# Reading an antibody interface on a HicB family antitoxin

We started with an antibody Fv, a paired heavy and light variable domain, set against a HicB family antitoxin from Actinomycetes.

Target: MSKAVGTPRLADRFSYSVSYSTDDGSFVATVAEFPSLSWIAEERRAAEDGLVAVVEEVLLDMEHSGESVPQPFGERVFSGKFNLRLPTSLHRELALRAEREHQSLNTVVVSLLSRRT

Starting design: VH: DVQLQESGPSLVKPSQTLSLTCSVTGDSKTSGFSSWIRKFPGNRLEYMGYVLSKGSTDYNPSLKSRISITRDTSKNQYYLDLNSVTTEDTATYYCANGLPAYWGQGTLVTVSA VL: DIVLTQSPATLSVTPGNSVSLSCRASQSINDQLHWYQQKSHESPRLLIKYVSSRVSGIPSRFRGRGRGTRFRLSINSVETEDFGMYFCQQLISGPLTFGGGTKLEIK

Structure prediction before any mutation:
């Protein structure tokens, strides 16, 4: 097992995903920070490697054009707080549930979201 | 910037192997895609395949049984070998880098008895 | 393989007029399409990246649009240096494939 030496290149720090697509009959790589980019290949490793190479090219192009590059998601800080807007009927349903269960609205919402994630 | 130059024979006989070299000069800031592309008489371009800096290759299925693209990182070169050529392989061959942003000048290869 | 079909094969235009070149993909390629220009006795030149992003130095009269399977390259007020071949290329899957090309020629 080789030891890490320094910081990986920026292209390697983005949030890559590879999944098999039955529609395409192949592996599809995507990267969260560049949602318009994907790469399709017959093998999982080839799909990821191809997309990393595309991202490297895009980063070089952005550097030469003076464009700002996105920050990798894994390097961002999330507070856990955000504003939520709901349809009024859903808001009422959640408030009624919170009342029946003797819990805060926030707790009910977090509980329901946790079940689905 | 990056400059690419093709080298190799301009005439090859049918059934032989066409071997070309791409020499890459300039910055080491090149894309991982090292590719070969050819242009047939009649102005049709065909992407032949690539080799990535990590060694992975991908070839045009029409050529998959006959093509090999390899690289030598110590020499900043990569190579095309196309086996069992016919007159239909007569074309201008380009090496290219990026997807692709950088192209060589091209070298005409004629396949003729 | 992803097939790109370019039309028309040849487009004759008087300088000063505007044209539009078509590229159609056999399956969705999202926005992963490049446009190239190739003049006589020259190597291809990358004009537009990812459907609509002009490469540095490319005049604003070149504009790309489209998404999914249908793409167009527009050239407003064609100039004499614009004549030559134009190719689209998909970049979503290896091997990367080109369209058959459109020849832009003087009318």

Numbering runs sequentially along each chain, without an antibody numbering scheme. Binder residues are marked heavy or light, and all others belong to the target. Every structure and every effect on binding here was computed, not measured.

The Fv sat across a target strand and an acidic helix. Heavy F33, heavy Y50 and light L96 gathered around W39 on the strand, while light I92 paired its backbone with I40. Along the helix, heavy L52 and L99 supplied packing, and heavy K54 and light K49 formed salt bridges with D49 and D61.

A script chose the changes. Each mutant was built on the best design so far, the baseline, and replaced it only by improving on it.

## 1. Heavy K29Y + light Y50S

Heavy K29, in CDR-H1, grazed L60 and E63, while light Y50, in CDR-L2, packed against L37 and V58. What this pair did to predicted binding was leave it about as it was, so the baseline stayed. Neither new residue kept a steady contact, suggesting that the light-chain ring was dispensable here.

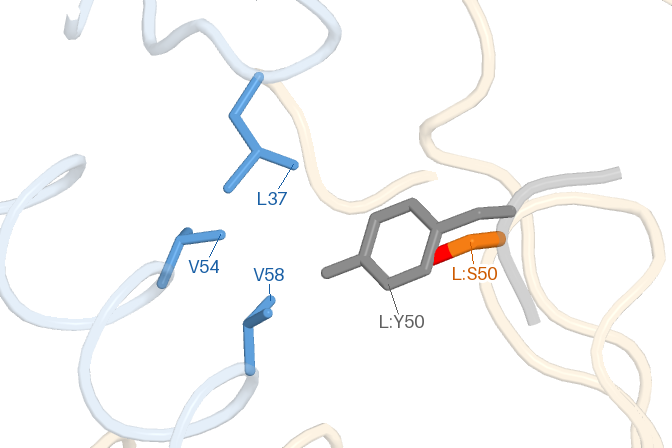
Light Y50S beside target L37, V54 and V58, with the old side chain gray, the new one orange and target residues blue. Only one of the repeated predictions is pictured each time, with dashes for its possible hydrogen bonds; the text follows the consensus of the predictions, so the two can differ.

## 2. Heavy F33L + heavy K54R

Heavy F33 lay against W39, A53 and V54, and heavy K54, in CDR-H2, paired with D49. The affinity prediction came back essentially flat, and neither change was kept. The leucine only brushed A53. The arginine bridged both D12 and D49 but approached the like-charged R9, so gains and losses may have cancelled.

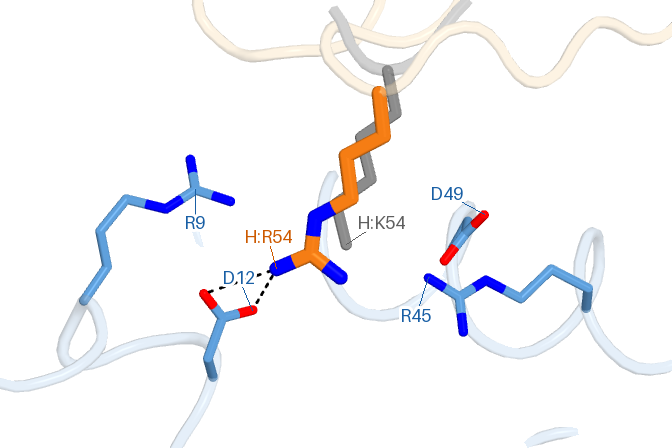
Heavy K54R with target R9, D12, R45 and D49.

## 3. Heavy Y50G + heavy L99G

Heavy Y50, in CDR-H2, rested on W39, and heavy L99, in CDR-H3, on V54 and E57. This complex was predicted to bind less tightly than the baseline and was dropped. The mutant could not be placed with confidence. Glycine has no side chain, so the pair probably removed central packing and loosened the backbone.

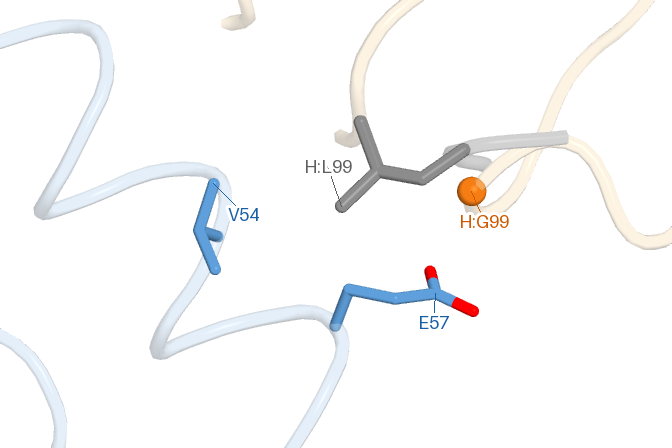
Heavy L99G, laid onto the earlier design's pose, with target V54 and E57.

## 4. Heavy G32P + light S93F

Heavy G32, in CDR-H1, hardly reached E56, and light S93, in CDR-L3, hydrogen-bonded to the backbone of I40. Their joint effect was to strengthen predicted binding, and this mutant became the baseline. The proline packed on A53 and E56, and the phenylalanine on I40. Both added nonpolar contact, and proline may have steadied its loop, but we could not divide the credit.

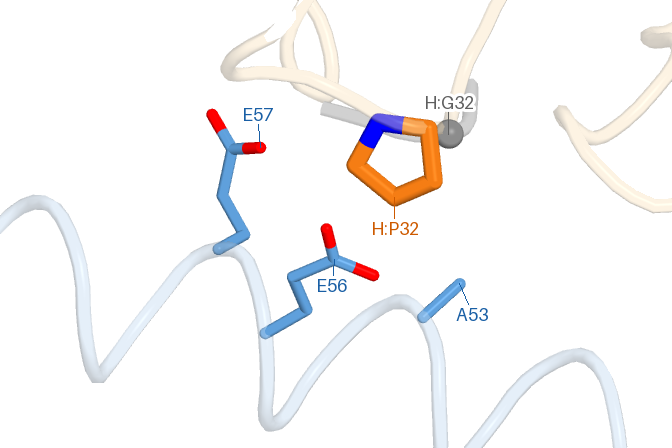
Heavy G32P with target A53, E56 and E57.

## 5. Light N30D + light D31E

These CDR-L1 neighbors sat at the rim, light N30 just touching S38 and light D31 just touching S36. The computed call on affinity was down, and the baseline held. Neither replacement made a lasting contact. Such small losses explain little, though extra negative charge may have been unwelcome near an acidic surface.

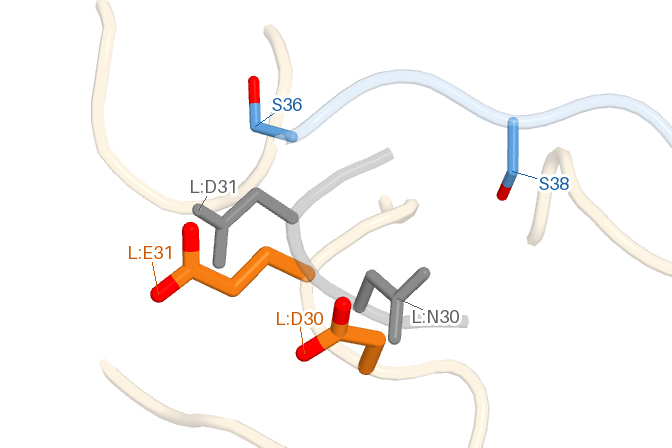
Light N30D + light D31E with target S36 and S38.

## 6. Heavy L52F + heavy G98K

Heavy L52, in CDR-H2, packed against D49 and A53, while heavy G98, in CDR-H3, skimmed E57. The modelled complex bound less tightly than the baseline, and we set it aside. The phenylalanine reached W39, A46, D49 and G50, and the lysine lay against E57 without a salt bridge. Some contacts appeared elsewhere, but heavy S31 lost its hydrogen bond to E57, and light-chain packing on L37 and S38 diminished. The added bulk may have shifted the Fv.

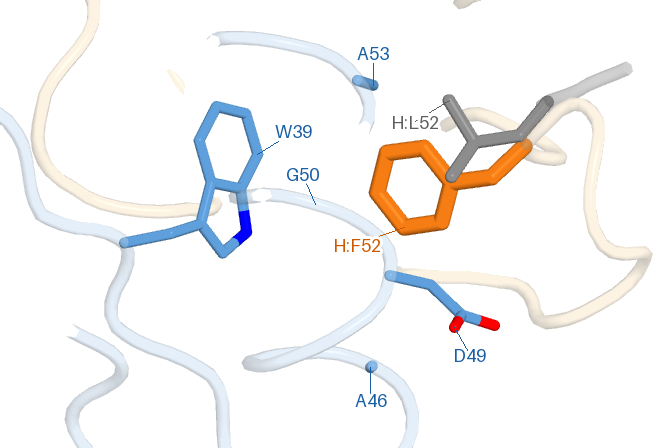
Heavy L52F with target W39, A46, D49, G50 and A53.

## 7. Light Q27Y + light L96F

Light Q27, in CDR-L1, had a glancing contact with D24, and light L96, in CDR-L3, packed on W39. What these changes did to predicted binding was weaken it sharply, so both were discarded. No reliable pose emerged. A rigid ring may have crowded W39, although the tyrosine could also have contributed.

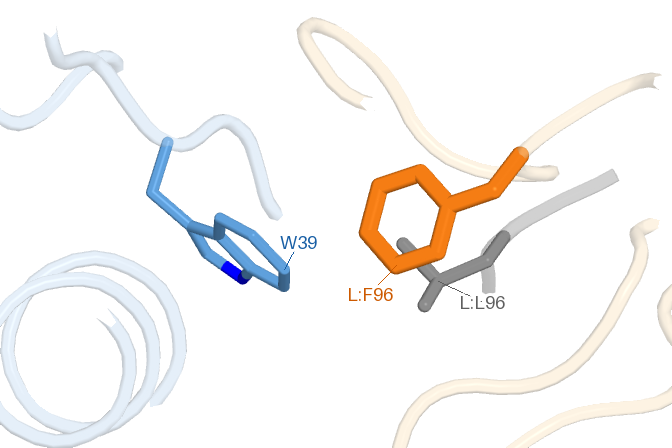
Light L96F with target W39.

## 8. Heavy Y50L + light D31N

In this baseline, heavy Y50 both packed on W39 and hydrogen-bonded to it, while light D31 brushed S36. Predicted affinity fell, and the baseline remained. Neither new residue held on to the target, and light Q32, Y50 and I92 each lost some packing. Like the earlier glycine, leucine lacks tyrosine's ring and hydroxyl, which plausibly mattered beside W39.

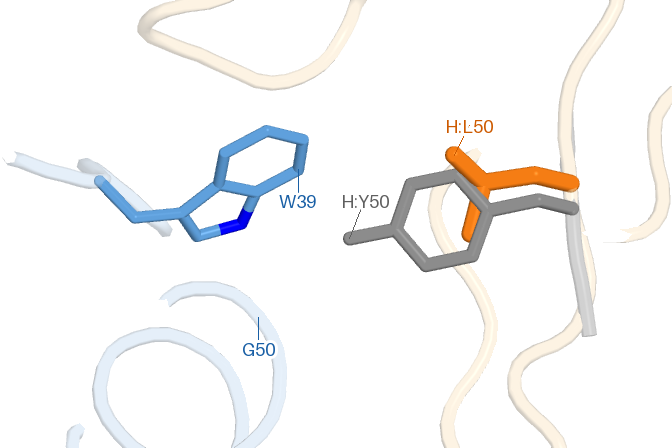
Heavy Y50L with target W39 and G50.

## 9. Light N30E + light D31I

Here were light N30 and D31 again, with their faint contacts to S38 and S36. The complex was expected to bind about as tightly as the baseline, which stayed. The glutamate grazed S36 and the isoleucine packed on it, while heavy F33 gained packing on E57 and light Q32 lost it on S38. Unlike mutant 5, this pair preserved net charge, perhaps explaining the milder result.

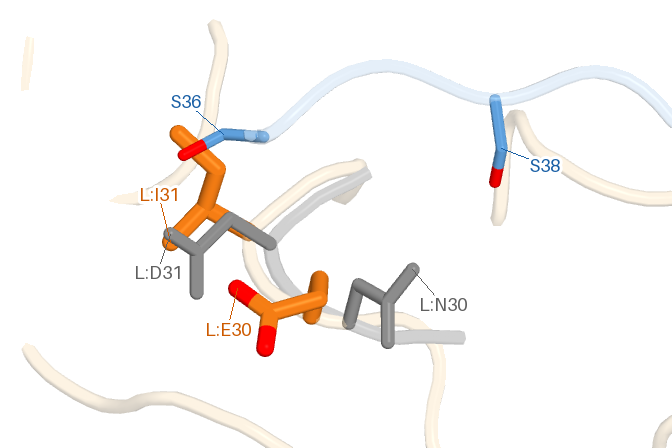
Light N30E + light D31I with target S36 and S38.

## 10. Heavy S31R + light G94A

Heavy S31, in CDR-H1, hydrogen-bonded to E57, and light G94, in CDR-L3, made a backbone hydrogen bond with I40. Together the changes strengthened predicted binding, giving us a new baseline. The arginine formed salt bridges with E57 and D61 and packed on L60, and its loop neighbors gained helix contacts. The alanine only grazed I40, and heavy S56 lost its bond to D49. A long cation suits that acidic patch and seemed the likelier contributor, though it was never tested alone.

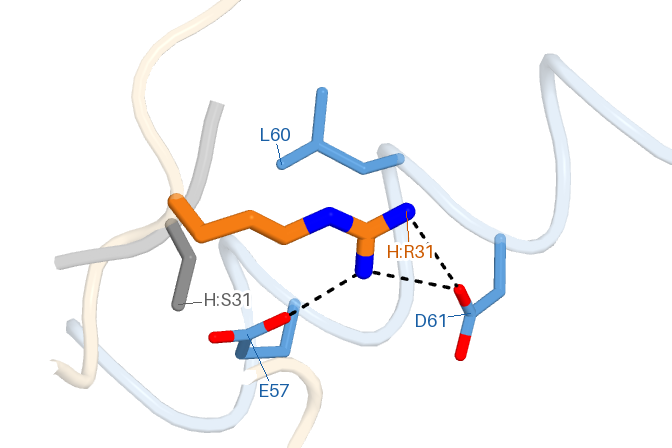
Heavy S31R with target E57, L60 and D61.

## 11. Heavy P32S + heavy G98Y

Heavy P32 now packed on A53, E56 and E57, and heavy G98 still barely met E57. Computed affinity dropped steeply, and the mutant was rejected. The serine added hydrogen bonds to E56 and E57, and the tyrosine packed on V54 and E57. However, heavy L99 lost V54, heavy K54 lost D49, and light I92 lost S38. As with lysine at heavy 98, bulk may have displaced useful contacts, and removing proline may have relaxed CDR-H1.

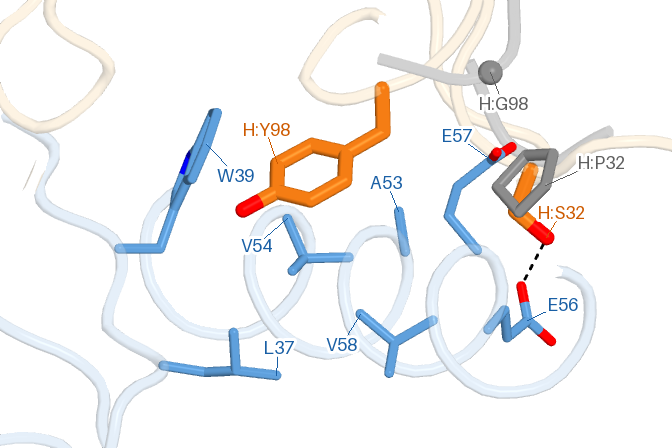
Heavy P32S + heavy G98Y with target L37, W39, A53, V54, E56, E57 and V58.

## 12. Light D31Q + light L96A

Light D31 was at the edge of S36, and light L96 was against W39. This complex was predicted to be weaker than the baseline and went no further. The glutamine packed on S36, but the alanine lost W39. Light L91 picked up contact there, while heavy K54 lost D49 and light Q32 lost packing on S38. Alongside the phenylalanine mutant, this suggested that light 96 needed a medium-sized side chain.

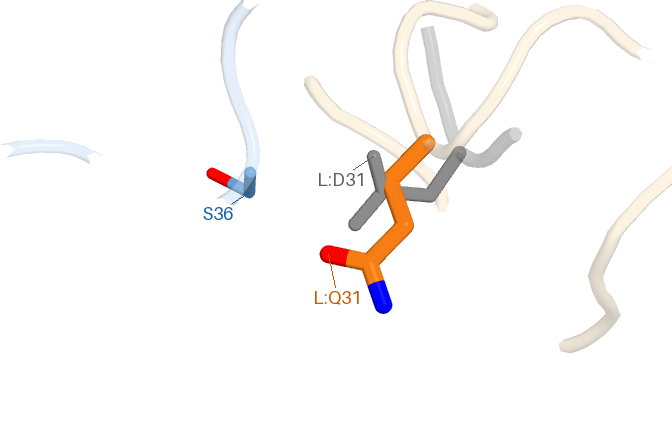
Light D31Q with target S36.

## 13. Heavy D58Y + light I92R

Heavy D58, in CDR-H2, had no steady contact. Light I92, in CDR-L3, packed on S38 and I40 and paired with the I40 backbone. What the changes did to modelled binding was strengthen it, and both entered the baseline. The tyrosine merely brushed A46. The arginine kept both interactions with I40 and hydrogen-bonded to S38, while heavy S56 regained D49 and light A94 bonded to the I40 backbone. Arginine's nonpolar stem and polar tip may suit this mixed surface, and the more positive net charge may also have helped.

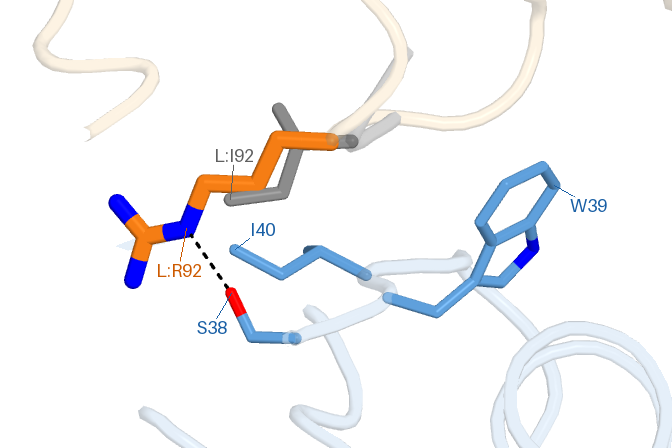
Light I92R with target S38, W39 and I40.

## 14. Light Q32N + light R92I

Light Q32, in CDR-L1, packed on L37 and S38 and hydrogen-bonded to the side chain and backbone of S38. Light R92 engaged S38 and I40. The affinity prediction went down, so the baseline stood. The shorter asparagine bonded to the S36 backbone instead, and the isoleucine packed on S38 and I40 without bonding to S38. Both positions thus gave up their S38 hydrogen bonds, a plausible cause.

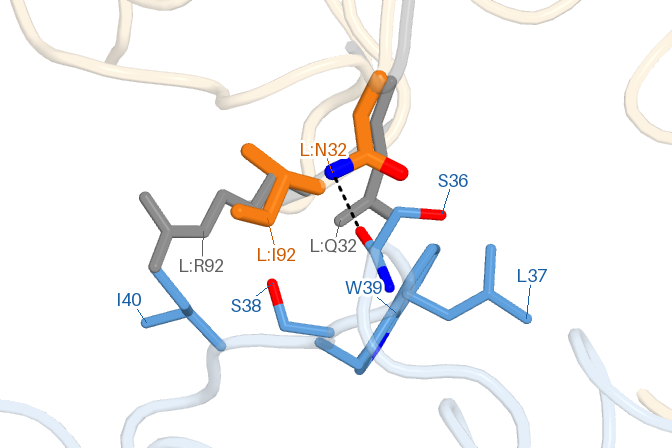
Light Q32N + light R92I with target S36, L37, S38, W39 and I40.

## 15. Light D31T + light Q32N

Light D31 grazed S36, and light Q32 held L37 and S38. This complex was computed to bind about as tightly as the baseline, and neither change was adopted. The threonine barely reached S36, and the asparagine again bonded to its backbone. Tolerance of light Q32N here pointed toward the loss of light R92 as the previous mutant's problem, unless threonine was compensating.

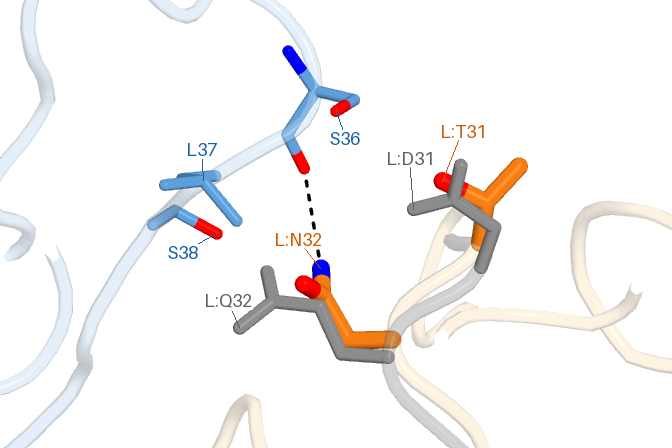
Light D31T + light Q32N with target S36, L37 and S38.

## 16. Heavy F33W + light F93M

Heavy F33 packed on W39, A53, V54 and E57, with a backbone hydrogen bond to E57, and light F93 covered I40. The pair greatly weakened predicted binding and was not kept. The tryptophan retained those contacts and added G50, and the methionine still packed on I40. But heavy Y50 lost W39, heavy S56 lost D49, and light A94 traded its I40 backbone bond for packing on W39. Since the smaller leucine had been tolerated at heavy 33, crowding seemed likely, though methionine may have shared the blame.

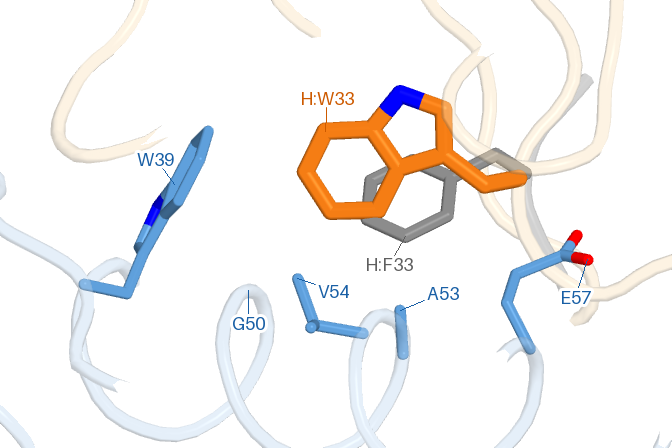
Heavy F33W with target W39, G50, A53, V54 and E57.

## What this target wants from a binder

The best design was mutant 13, predicted to bind far better than the start, with a confidently modelled interface. It carried heavy S31R + G32P + D58Y and light I92R + S93F + G94A.

Final design: VH: DVQLQESGPSLVKPSQTLSLTCSVTGDSKTRPFSSWIRKFPGNRLEYMGYVLSKGSTYYNPSLKSRISITRDTSKNQYYLDLNSVTTEDTATYYCANGLPAYWGQGTLVTVSA VL: DIVLTQSPATLSVTPGNSVSLSCRASQSINDQLHWYQQKSHESPRLLIKYVSSRVSGIPSRFRGRGRGTRFRLSINSVETEDFGMYFCQQLRFAPLTFGGGTKLEIK

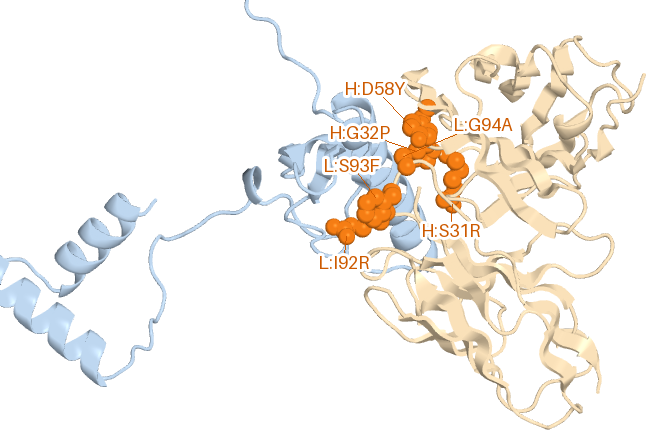
The whole final complex, with the target pale blue, the binder pale orange and side chains that differ from the start as orange spheres.

Because changes came in pairs, each preference was an inference. Around W39, the predictions favored a snug fit from tyrosine at heavy 50, leucine at light 96 and nothing larger than phenylalanine at heavy 33. Along the helix, they favored arginine at heavy 31 facing E57 and D61, proline at heavy 32, and leucines at heavy 52 and 99. Along the strand, they favored backbone pairing with I40, arginine at light 92 reaching S38, and phenylalanine at light 93. Light 31, 32 and 50 appeared more forgiving.

The predictions argued against stripping side chains from the center, adding bulk at heavy 98 or around W39, and adding net negative charge to CDR-L1. Several larger residues made new contacts while established ones disappeared, so each change was best judged across the whole interface.